Designing a minibinder against a STAS domain-containing protein

The binder covers a mostly helical face of the target, a STAS domain-containing protein. Leucine, methionine and phenylalanine side chains form much of this surface, with serines and a glycine among them and charged residues around the rim. The starting design has 66 residues and lays two helices across it.

Target sequence: MRIDLTQTDVHLVARLSGRMTFADHGLFRKMLDGIRSDGVKSCVFDLAGLDAIDSSGLGMLMLAIEDARKGGWSLTVANAVGPVRQLLQLSRLDQMLKVA

Starting binder sequence: SRSSKKRRLLEELLREFDRQVEKGEKRLEEEEEEEEGEEEKEYLEKLRRTFRRVVDTVIDEYDRLQ

A model of the two together, with the target as the first chain:
Amino acid sequence: MRIDLTQTDVHLVARLSGRMTFADHGLFRKMLDGIRSDGVKSCVFDLAGLDAIDSSGLGMLMLAIEDARKGGWSLTVANAVGPVRQLLQLSRLDQMLKVA
Amino acid sequence: SRSSKKRRLLEELLREFDRQVEKGEKRLEEEEEEEEGEEEKEYLEKLRRTFRRVVDTVIDEYDRLQ
């Protein structure tokens, strides 16, 4: 997986591309640590470039959603397509984002 | 039914998840972890608890649709 970050003031867009799997957990955790330390108030995970996600990747998104809720920053997961979108719908992640 | 199919898919996701995290934990143990490795183990434990809680909740929802 590759992560491309664009930050303007307190707003961050993280573009995720390629395949999101267990091997990416260290990279993803470090990105979340950076969000907390850099004063980010809102973040969008843009999944338009994400071709695949496995159960570990799904768990990473779930944990990020919980971290945002507890940390008081906004998180939106956007632009998922194909099999990635179907998996998010199966796990109800799209509904969790609306509730938060 | 469609509910039963989604339930089975979620159960398969749980099994795959457990397999992947267990493999990763074994690699960390074999590498004789430093202080950063301890933080990584804590992250993986949070990941495991969160994933199971969310997926079990959704499975319970599908069971109620039966």
């Amino acid at each position: 997986m590759r992560i491309d970050l664009t930050q303007t003031d307190v707003h961050l867009v993280a573009r995720l591309s390629g395949r999101m799997t267990f091997a990416d957990h260290g990279l993803f955790r470090k990105m979340l640590d950076g969000i907390r330390s850099d004063g980010v108030k809102s973040c969008v995970f843009d999944l338009a470039g994400l071709d695949a996600i496995d159960s570990s990747g799904l768990g990473m998104l779930m944990l990020a959603i919980e971290d945002a809720r507890k940390g008081g920053w906004s998180l939106t997961v956007a632009n998922a397509v194909g099999p990635v979108r179907q998996l998010l719908q199966l796990s109800r992640l799209d509904q969790m984002l609306k509730v938060a | 039914s469609r509910s039963s199919k989604k339930r089975r898919l979620l159960e398969e996701l749980l099994r795959e998840f457990d397999r992947q995290v267990e493999k990763g934990e074994k690699r960390l143990e074999e590498e004789e972890e430093e202080e950063e490795g301890e933080e990584e183990k804590e992250y993986l434990e949070k990941l495991r608890r969160t994933f199971r809680r969310v997926v079990d909740t959704v499975i319970d929802e599908y069971d109620r649709l039966q």

All structures and binding effects described here are computed, and none has been measured. Each round makes one or more substitutions in the template, the best binder so far, and is judged against it.

Round 1. Glu61 to Arg changes a residue on the binder's second helix that forms a salt bridge with target Arg92. Predicted binding is weaker, and the starting design remains the template. The variant has no reliable pose, but the likely cause is that an attractive charge pair becomes two positive charges.

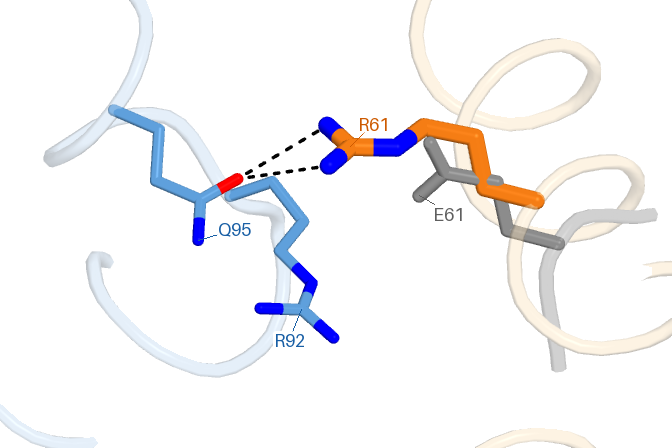
Glu61 to Arg near target Arg92 and Gln95, with the old side chain in gray, the new one in orange and target residues in blue. Only one of the repeated predictions is pictured each time, with dashes for its possible hydrogen bonds; a bond that most other predictions lack is treated as absent in the text.

Round 2. Tyr43 to Phe removes the hydroxyl from a second-helix ring lying against target His25, Arg29 and Leu63. The variant is predicted to bind better and becomes the template. Phe43 keeps those neighbours, and binder Gln20 gains contact with target Phe22. The hydroxyl makes no apparent hydrogen bond to the target, so a wholly nonpolar ring may be easier to bury here.

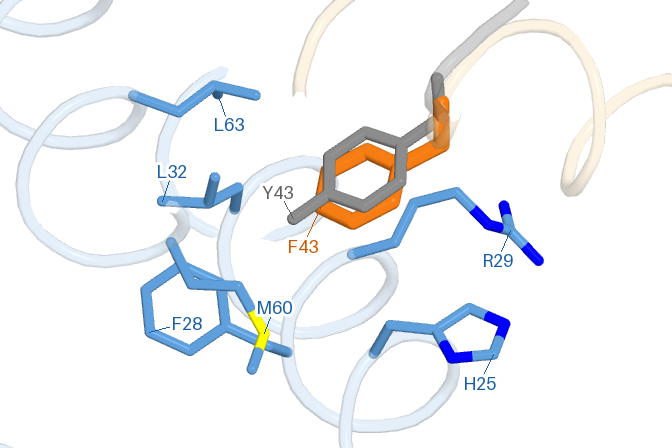
Tyr43 to Phe among target His25, Phe28, Arg29, Leu32, Met60 and Leu63.

Round 3. Leu47 to Phe enlarges a side chain in the middle of the second helix that rests on target Gly59, Met60 and Leu63. This is predicted to weaken binding greatly and is dropped. No dependable complex emerges. Glycine lets a partner come very close, and a rigid ring probably overfills the space that leucine occupies.

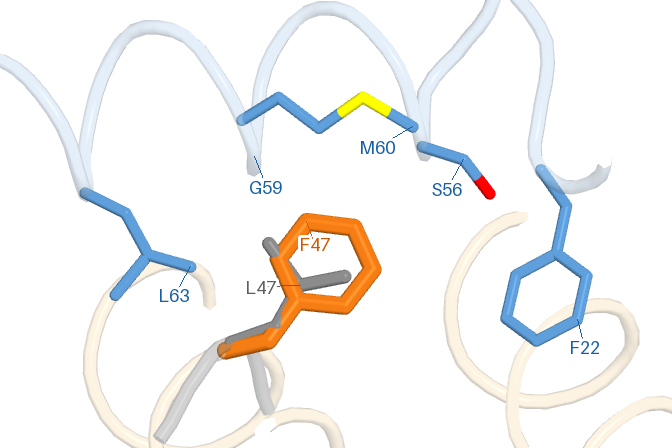
Leu47 to Phe beside target Phe22, Ser56, Gly59, Met60 and Leu63.

Round 4. Thr50 to Asn acts one turn further along, where the threonine touches target Met62, Leu63 and Glu66. The variant is far inferior by the score, so Thr50 stays. Its placement on the target is uncertain. Threonine offers both a methyl group and a hydroxyl, which may suit this border between nonpolar and charged surface better than an amide does.

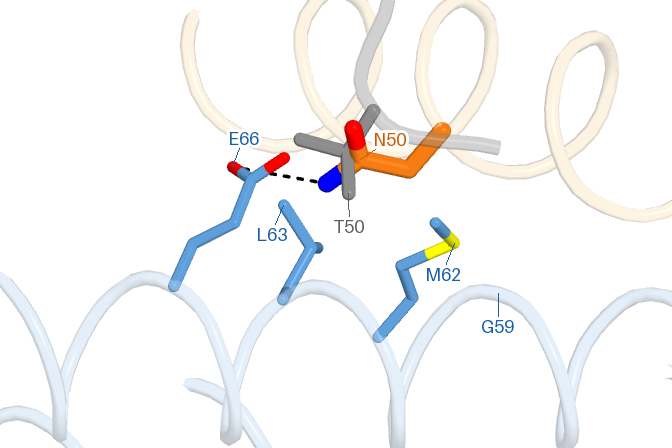
Thr50 to Asn facing target Gly59, Met62, Leu63 and Glu66.

Round 5. Gln20 to Tyr, Leu47 to Trp, Arg53 to Asn and Glu61 to Arg come together. Gln20, on the first helix, touches target Phe22 and hydrogen-bonds to Asp54 and Ser56. Leu47 covers target Gly59, Met60 and Leu63, while Arg53 and Glu61 pair with target Glu66 and Arg92, respectively. Predicted binding is much weaker, and none is kept. Without a trustworthy pose the blame cannot be divided, although Arg61 is already unfavorable alone and tryptophan is even larger than the ring tried in round 3.

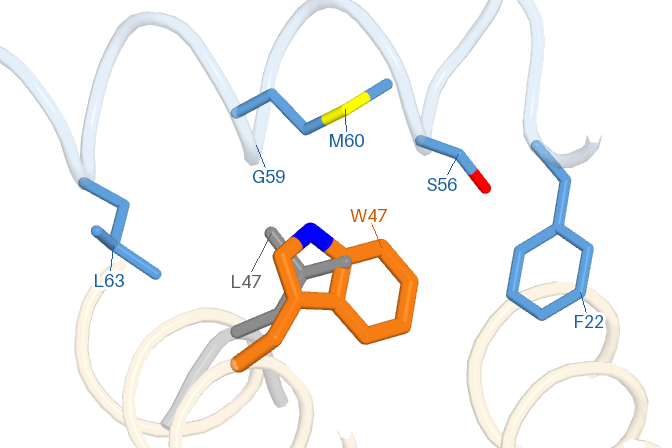
Leu47 to Trp, with the variant laid onto the earlier design's pose, near target Phe22, Ser56, Gly59, Met60 and Leu63.

Round 6. Leu44 to Phe replaces a second-helix leucine that sits against target Phe22 and His25. The substitution is predicted to strengthen binding and joins the template. Phe44 meets the same residues, while binder Glu36 loses its salt bridge to target Lys30. Both partners of position 44 are aromatic, and a flat ring plausibly covers them more fully than leucine can.

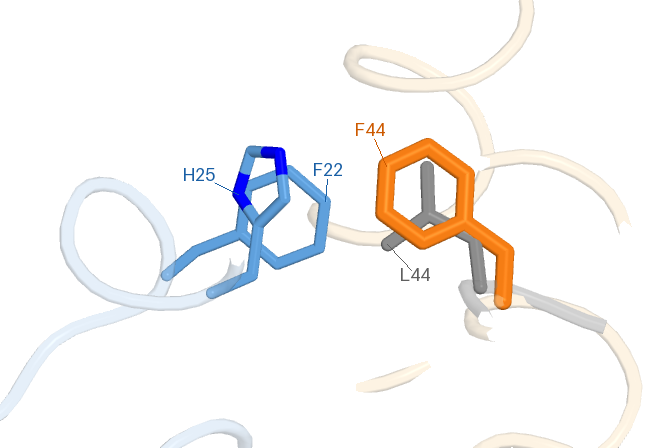
Leu44 to Phe against target Phe22 and His25.

Round 7. Lys46 to Arg keeps the positive charge on a second-helix residue that only grazes target Leu63. Predicted binding is about the same, and the template keeps lysine. Arg46 nevertheless lies against Leu63 and forms salt bridges with target Glu66 and Asp67, and the bridge from binder Glu36 to target Lys30 returns. The added contacts do not account for the flat result, though exposed charge pairs often gain little over contact with water.

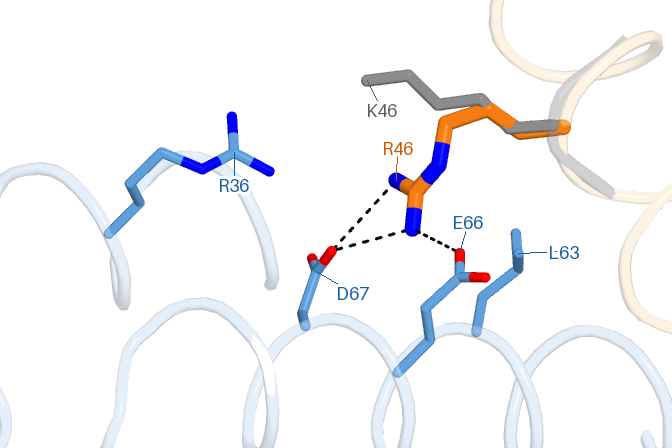
Lys46 to Arg near target Arg36, Leu63, Glu66 and Asp67.

Round 8. Phe44 to Leu, Thr50 to Val, Phe51 to Tyr and Val54 to Pro all fall on the second helix. Phe44 touches target Phe22 and His25, and Thr50 meets target Met62 and Leu63 while hydrogen-bonding to Glu66. Phe51 covers target Ser55, Leu58, Gly59 and Met62, and Val54 contacts target Met62 and Met96. The combination is predicted to bind far worse and is discarded. It yields no credible pose. Proline may distort the helix, but the undoing of round 6 and the other substitutions could also contribute.

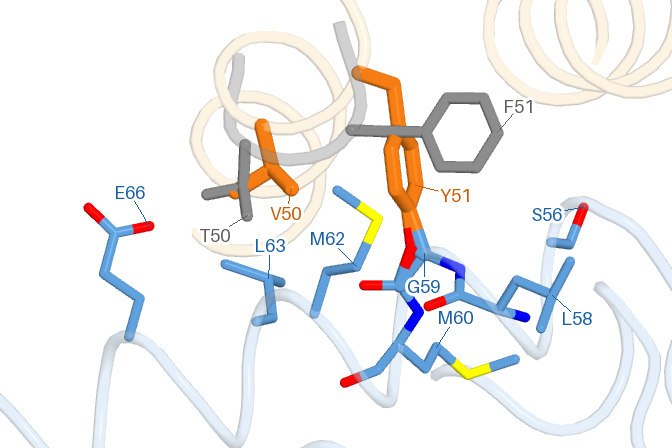
Phe51 to Tyr and Thr50 to Val beside target Ser56, Leu58, Gly59, Met60, Met62, Leu63 and Glu66.

Round 9. Phe17 to Asn alters a first-helix residue that lies over target Ser55 and Ser56, with a backbone hydrogen bond to Ser55. The variant is inferior by the score, so Phe17 stays. Asn17 keeps the backbone bond and adds a hydrogen bond to Ser56. Binder Leu47 gains contact with target Phe22, while binder Leu13 loses target Leu87. The new hydrogen bond apparently does not repay the loss of the ring's broad packing.

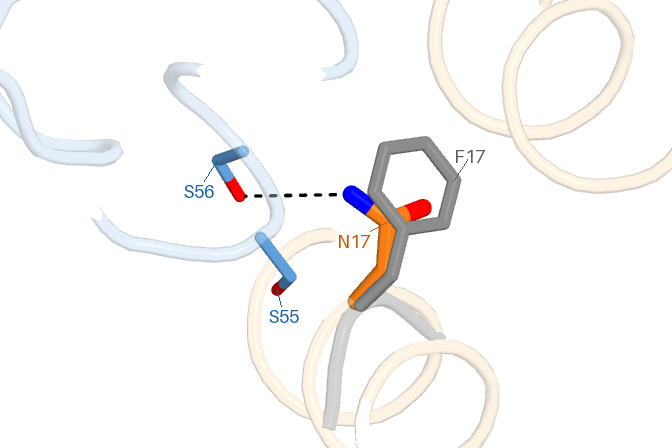
Phe17 to Asn over target Ser55 and Ser56.

Round 10. Leu10 to Trp, Phe17 to Ser, Gln20 to Arg and Phe43 to Leu span both helices. On the target, Leu10 touches Leu90, Phe17 covers Ser55 and Ser56, Gln20 meets Phe22, and Phe43 lies against His25, Arg29, Met60 and Leu63. Predicted binding is far weaker, leaving the template unchanged. The pose is unresolved. Losing both phenylalanine rings is a plausible cause, but no substitution is isolated.

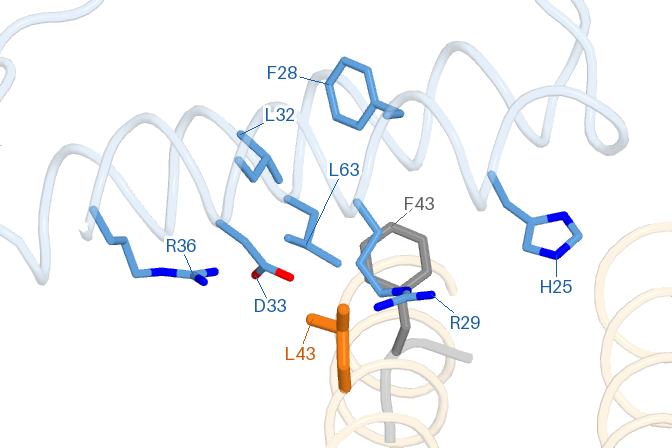
Phe43 to Leu, with the variant laid onto the earlier design's pose, among target His25, Phe28, Arg29, Leu32, Asp33, Arg36 and Leu63.

Round 11. Glu39 to Arg, Phe43 to His, Phe44 to Leu and Thr50 to Pro change the second helix. Glu39 forms a salt bridge with target Arg29. The two rings cover target Phe22, His25, Arg29, Met60 and Leu63 between them, and Thr50 meets target Met62, Leu63 and Glu66. The set is predicted to weaken binding sharply and is not retained. No reliable arrangement is found. Charge repulsion, poorer nonpolar packing and a proline within the helix could each play a part.

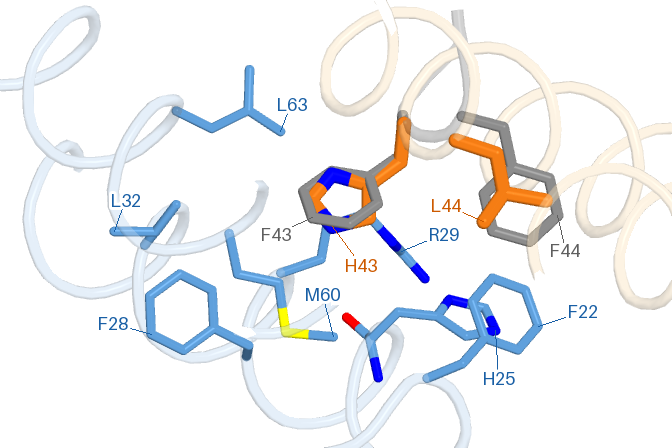
Phe43 to His and Phe44 to Leu near target Phe22, His25, Phe28, Arg29, Leu32, Met60 and Leu63.

Round 12. Glu61 to Lys returns to the binder's salt bridge with target Arg92. The variant is predicted to bind worse, and glutamate remains. Lys61 places its positive charge close to Arg92, and binder Leu13 loses contact with target Ser55. Together with round 1, this suggests that the position favors a negative charge over either positive side chain.

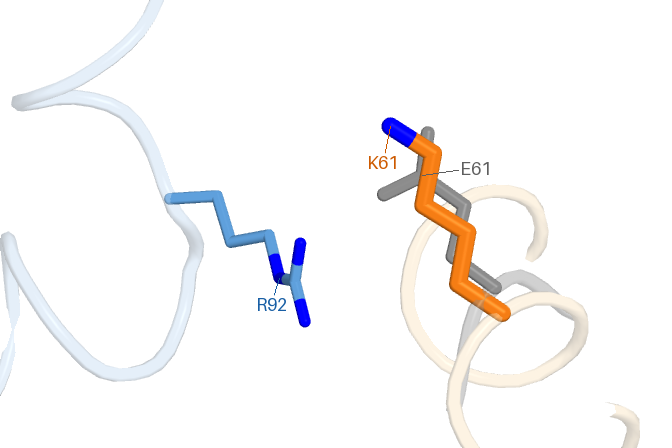
Glu61 to Lys next to target Arg92.

Round 13. Leu10 to Tyr, Glu16 to Ile, Phe44 to Tyr and Leu47 to Phe are combined. Leu10 touches target Leu90, and Glu16 hydrogen-bonds to target Ser55 while sitting near the like charge of Asp54. Phe44 meets target Phe22 and His25, and Leu47 rests on target Gly59 and Met60. By the score this design is greatly inferior, and it is set aside. It cannot be placed with confidence. Phe47 is very unfavorable alone and may be enough to explain this, so little is learned about the rest.

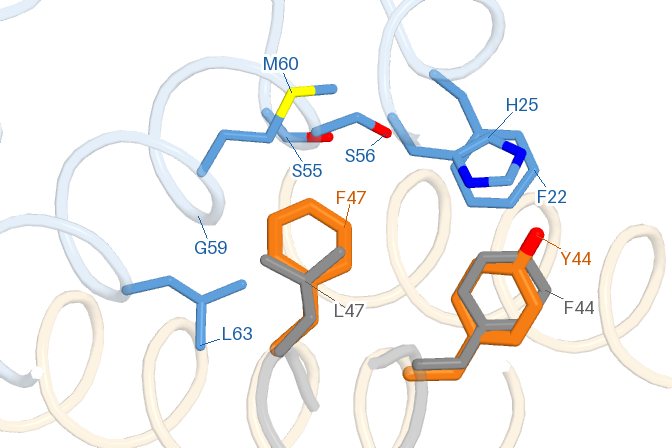
Leu47 to Phe and Phe44 to Tyr near target Phe22, His25, Ser55, Ser56, Gly59, Met60 and Leu63.

Round 14. Leu13 to Val, Glu40 to Leu, Phe44 to Asp and Tyr62 to Glu reach across the interface. Leu13 touches target Ser55 and Leu87, Glu40 hydrogen-bonds to target His25, and Phe44 lies against target Phe22 and His25. Tyr62 rests on target Arg92 and hydrogen-bonds to the backbone of Leu90. Predicted binding is much weaker, and all are rejected. With no settled pose, the likely explanation is a combined loss of packing and hydrogen bonds, perhaps worsened by a charge beside target Phe22.

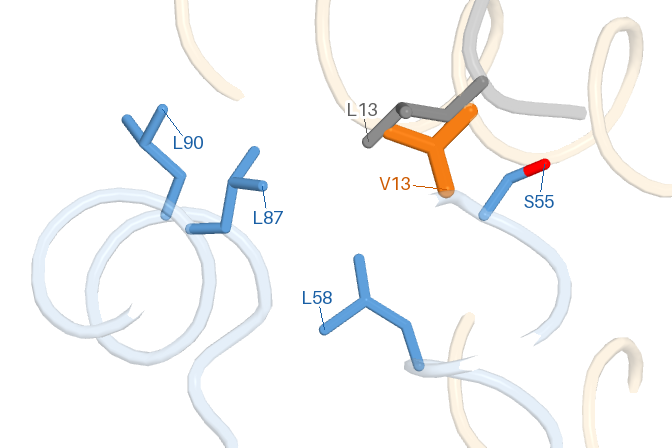
Leu13 to Val facing target Ser55, Leu58, Leu87 and Leu90.

Round 15. Glu40 to Ile puts a nonpolar side chain where the second helix hydrogen-bonds to target His25. It is predicted to weaken binding, so the template keeps Glu40. Ile40 only brushes target Arg29. It probably gives up a useful polar contact while finding almost no surface to cover in return.

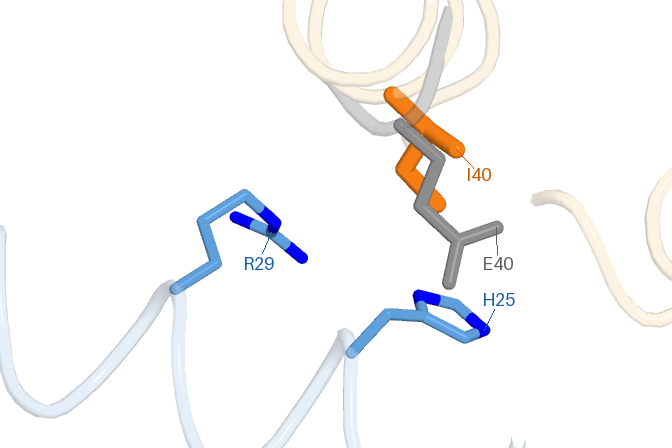
Glu40 to Ile near target His25 and Arg29.

Round 16. Phe51 to Asn replaces the second-helix ring that covers target Ser55, Leu58, Gly59 and Met62. This variant is predicted to bind far worse and goes no further. Its pose is unreliable, but a small polar amide would presumably leave much of this central, largely nonpolar patch unfilled.

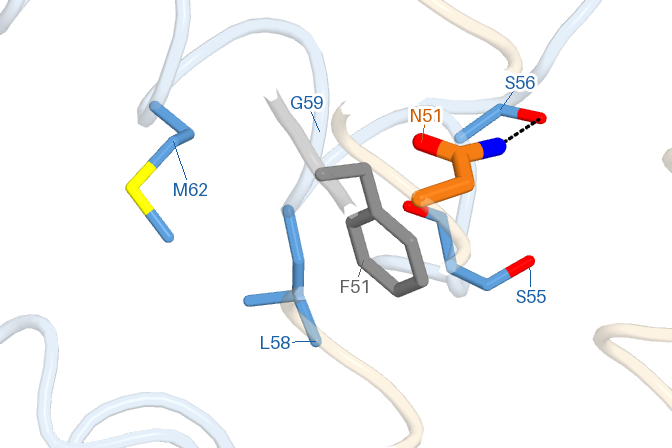
Phe51 to Asn beside target Ser55, Ser56, Leu58, Gly59 and Met62.

Round 17. Lys6 to Asn, Lys46 to Arg, Val54 to Ile and Leu65 to Glu are made together. Lys6 touches target Leu90, and Val54 contacts target Met62 and Met96. Lys46 and Leu65 only graze target Leu63 and Arg92, respectively. Predicted binding is stronger, and all four enter the template. Asn6 and Ile54 keep their predecessors' partners, and Glu65 forms a salt bridge with Arg92. Arg46 lies against Leu63 and pairs with target Glu66 and Asp67, though it also nears the positive Arg36 and Lys70. Since Arg46 alone makes little difference, the new Glu65 bridge and fuller packing by Ile54 are plausible contributors, but neither is tested separately.

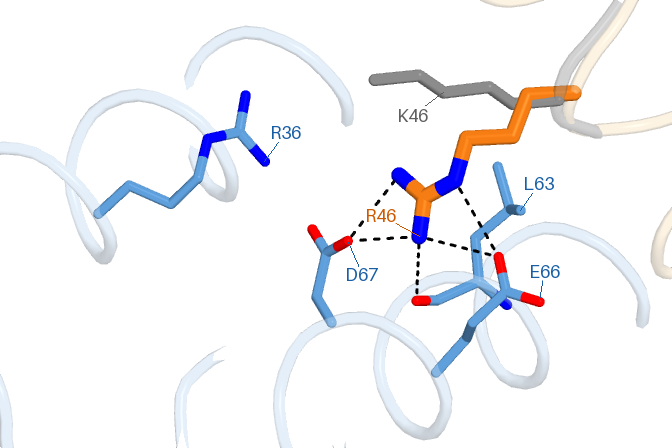
Lys46 to Arg among target Arg36, Leu63, Glu66 and Asp67.

The design from round 17 is the best overall. It carries Lys6 to Asn, Tyr43 to Phe, Leu44 to Phe, Lys46 to Arg, Val54 to Ile and Leu65 to Glu. It is predicted to bind far better than the starting design, and its interface is modelled with confidence.

Final binder sequence: SRSSKNRRLLEELLREFDRQVEKGEKRLEEEEEEEEGEEEKEFFERLRRTFRRIVDTVIDEYDREQ

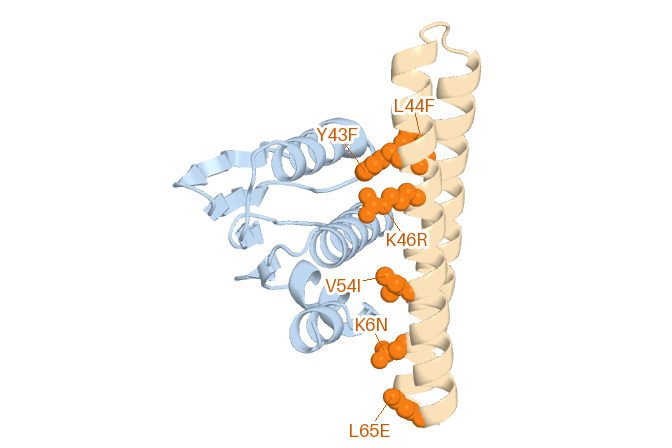
The whole final complex, with the target in pale blue, the binder in pale orange and side chains that differ from the start as orange spheres.

Against this target, the predictions favor a nonpolar core of well-fitted side chains. Binder positions 43 and 44 do best with phenylalanine around target His25 and Phe22, Phe51 covers the patch around target Gly59 and Met62, and Phe17 lies over target Ser55 and Ser56. Position 47 favors leucine over an aromatic ring, and position 50 favors threonine over asparagine. Binder Leu10, Leu13, Ile54 and Tyr62 extend the modelled interface toward target Leu87, Leu90, Arg92 and Met96, though none is varied alone.

At the rim, the predictions favor binder Glu40 for its hydrogen bond to target His25 and Glu61 opposite target Arg92. The salt bridges from binder Glu39, Arg53 and Glu65 fit the same pattern of matched charges, with less direct support. They argue against a positive charge at position 61, extra bulk at 47 and a small polar residue in place of Phe17 or Phe51. Proline within the second helix is also suspect, although it appears only alongside other substitutions.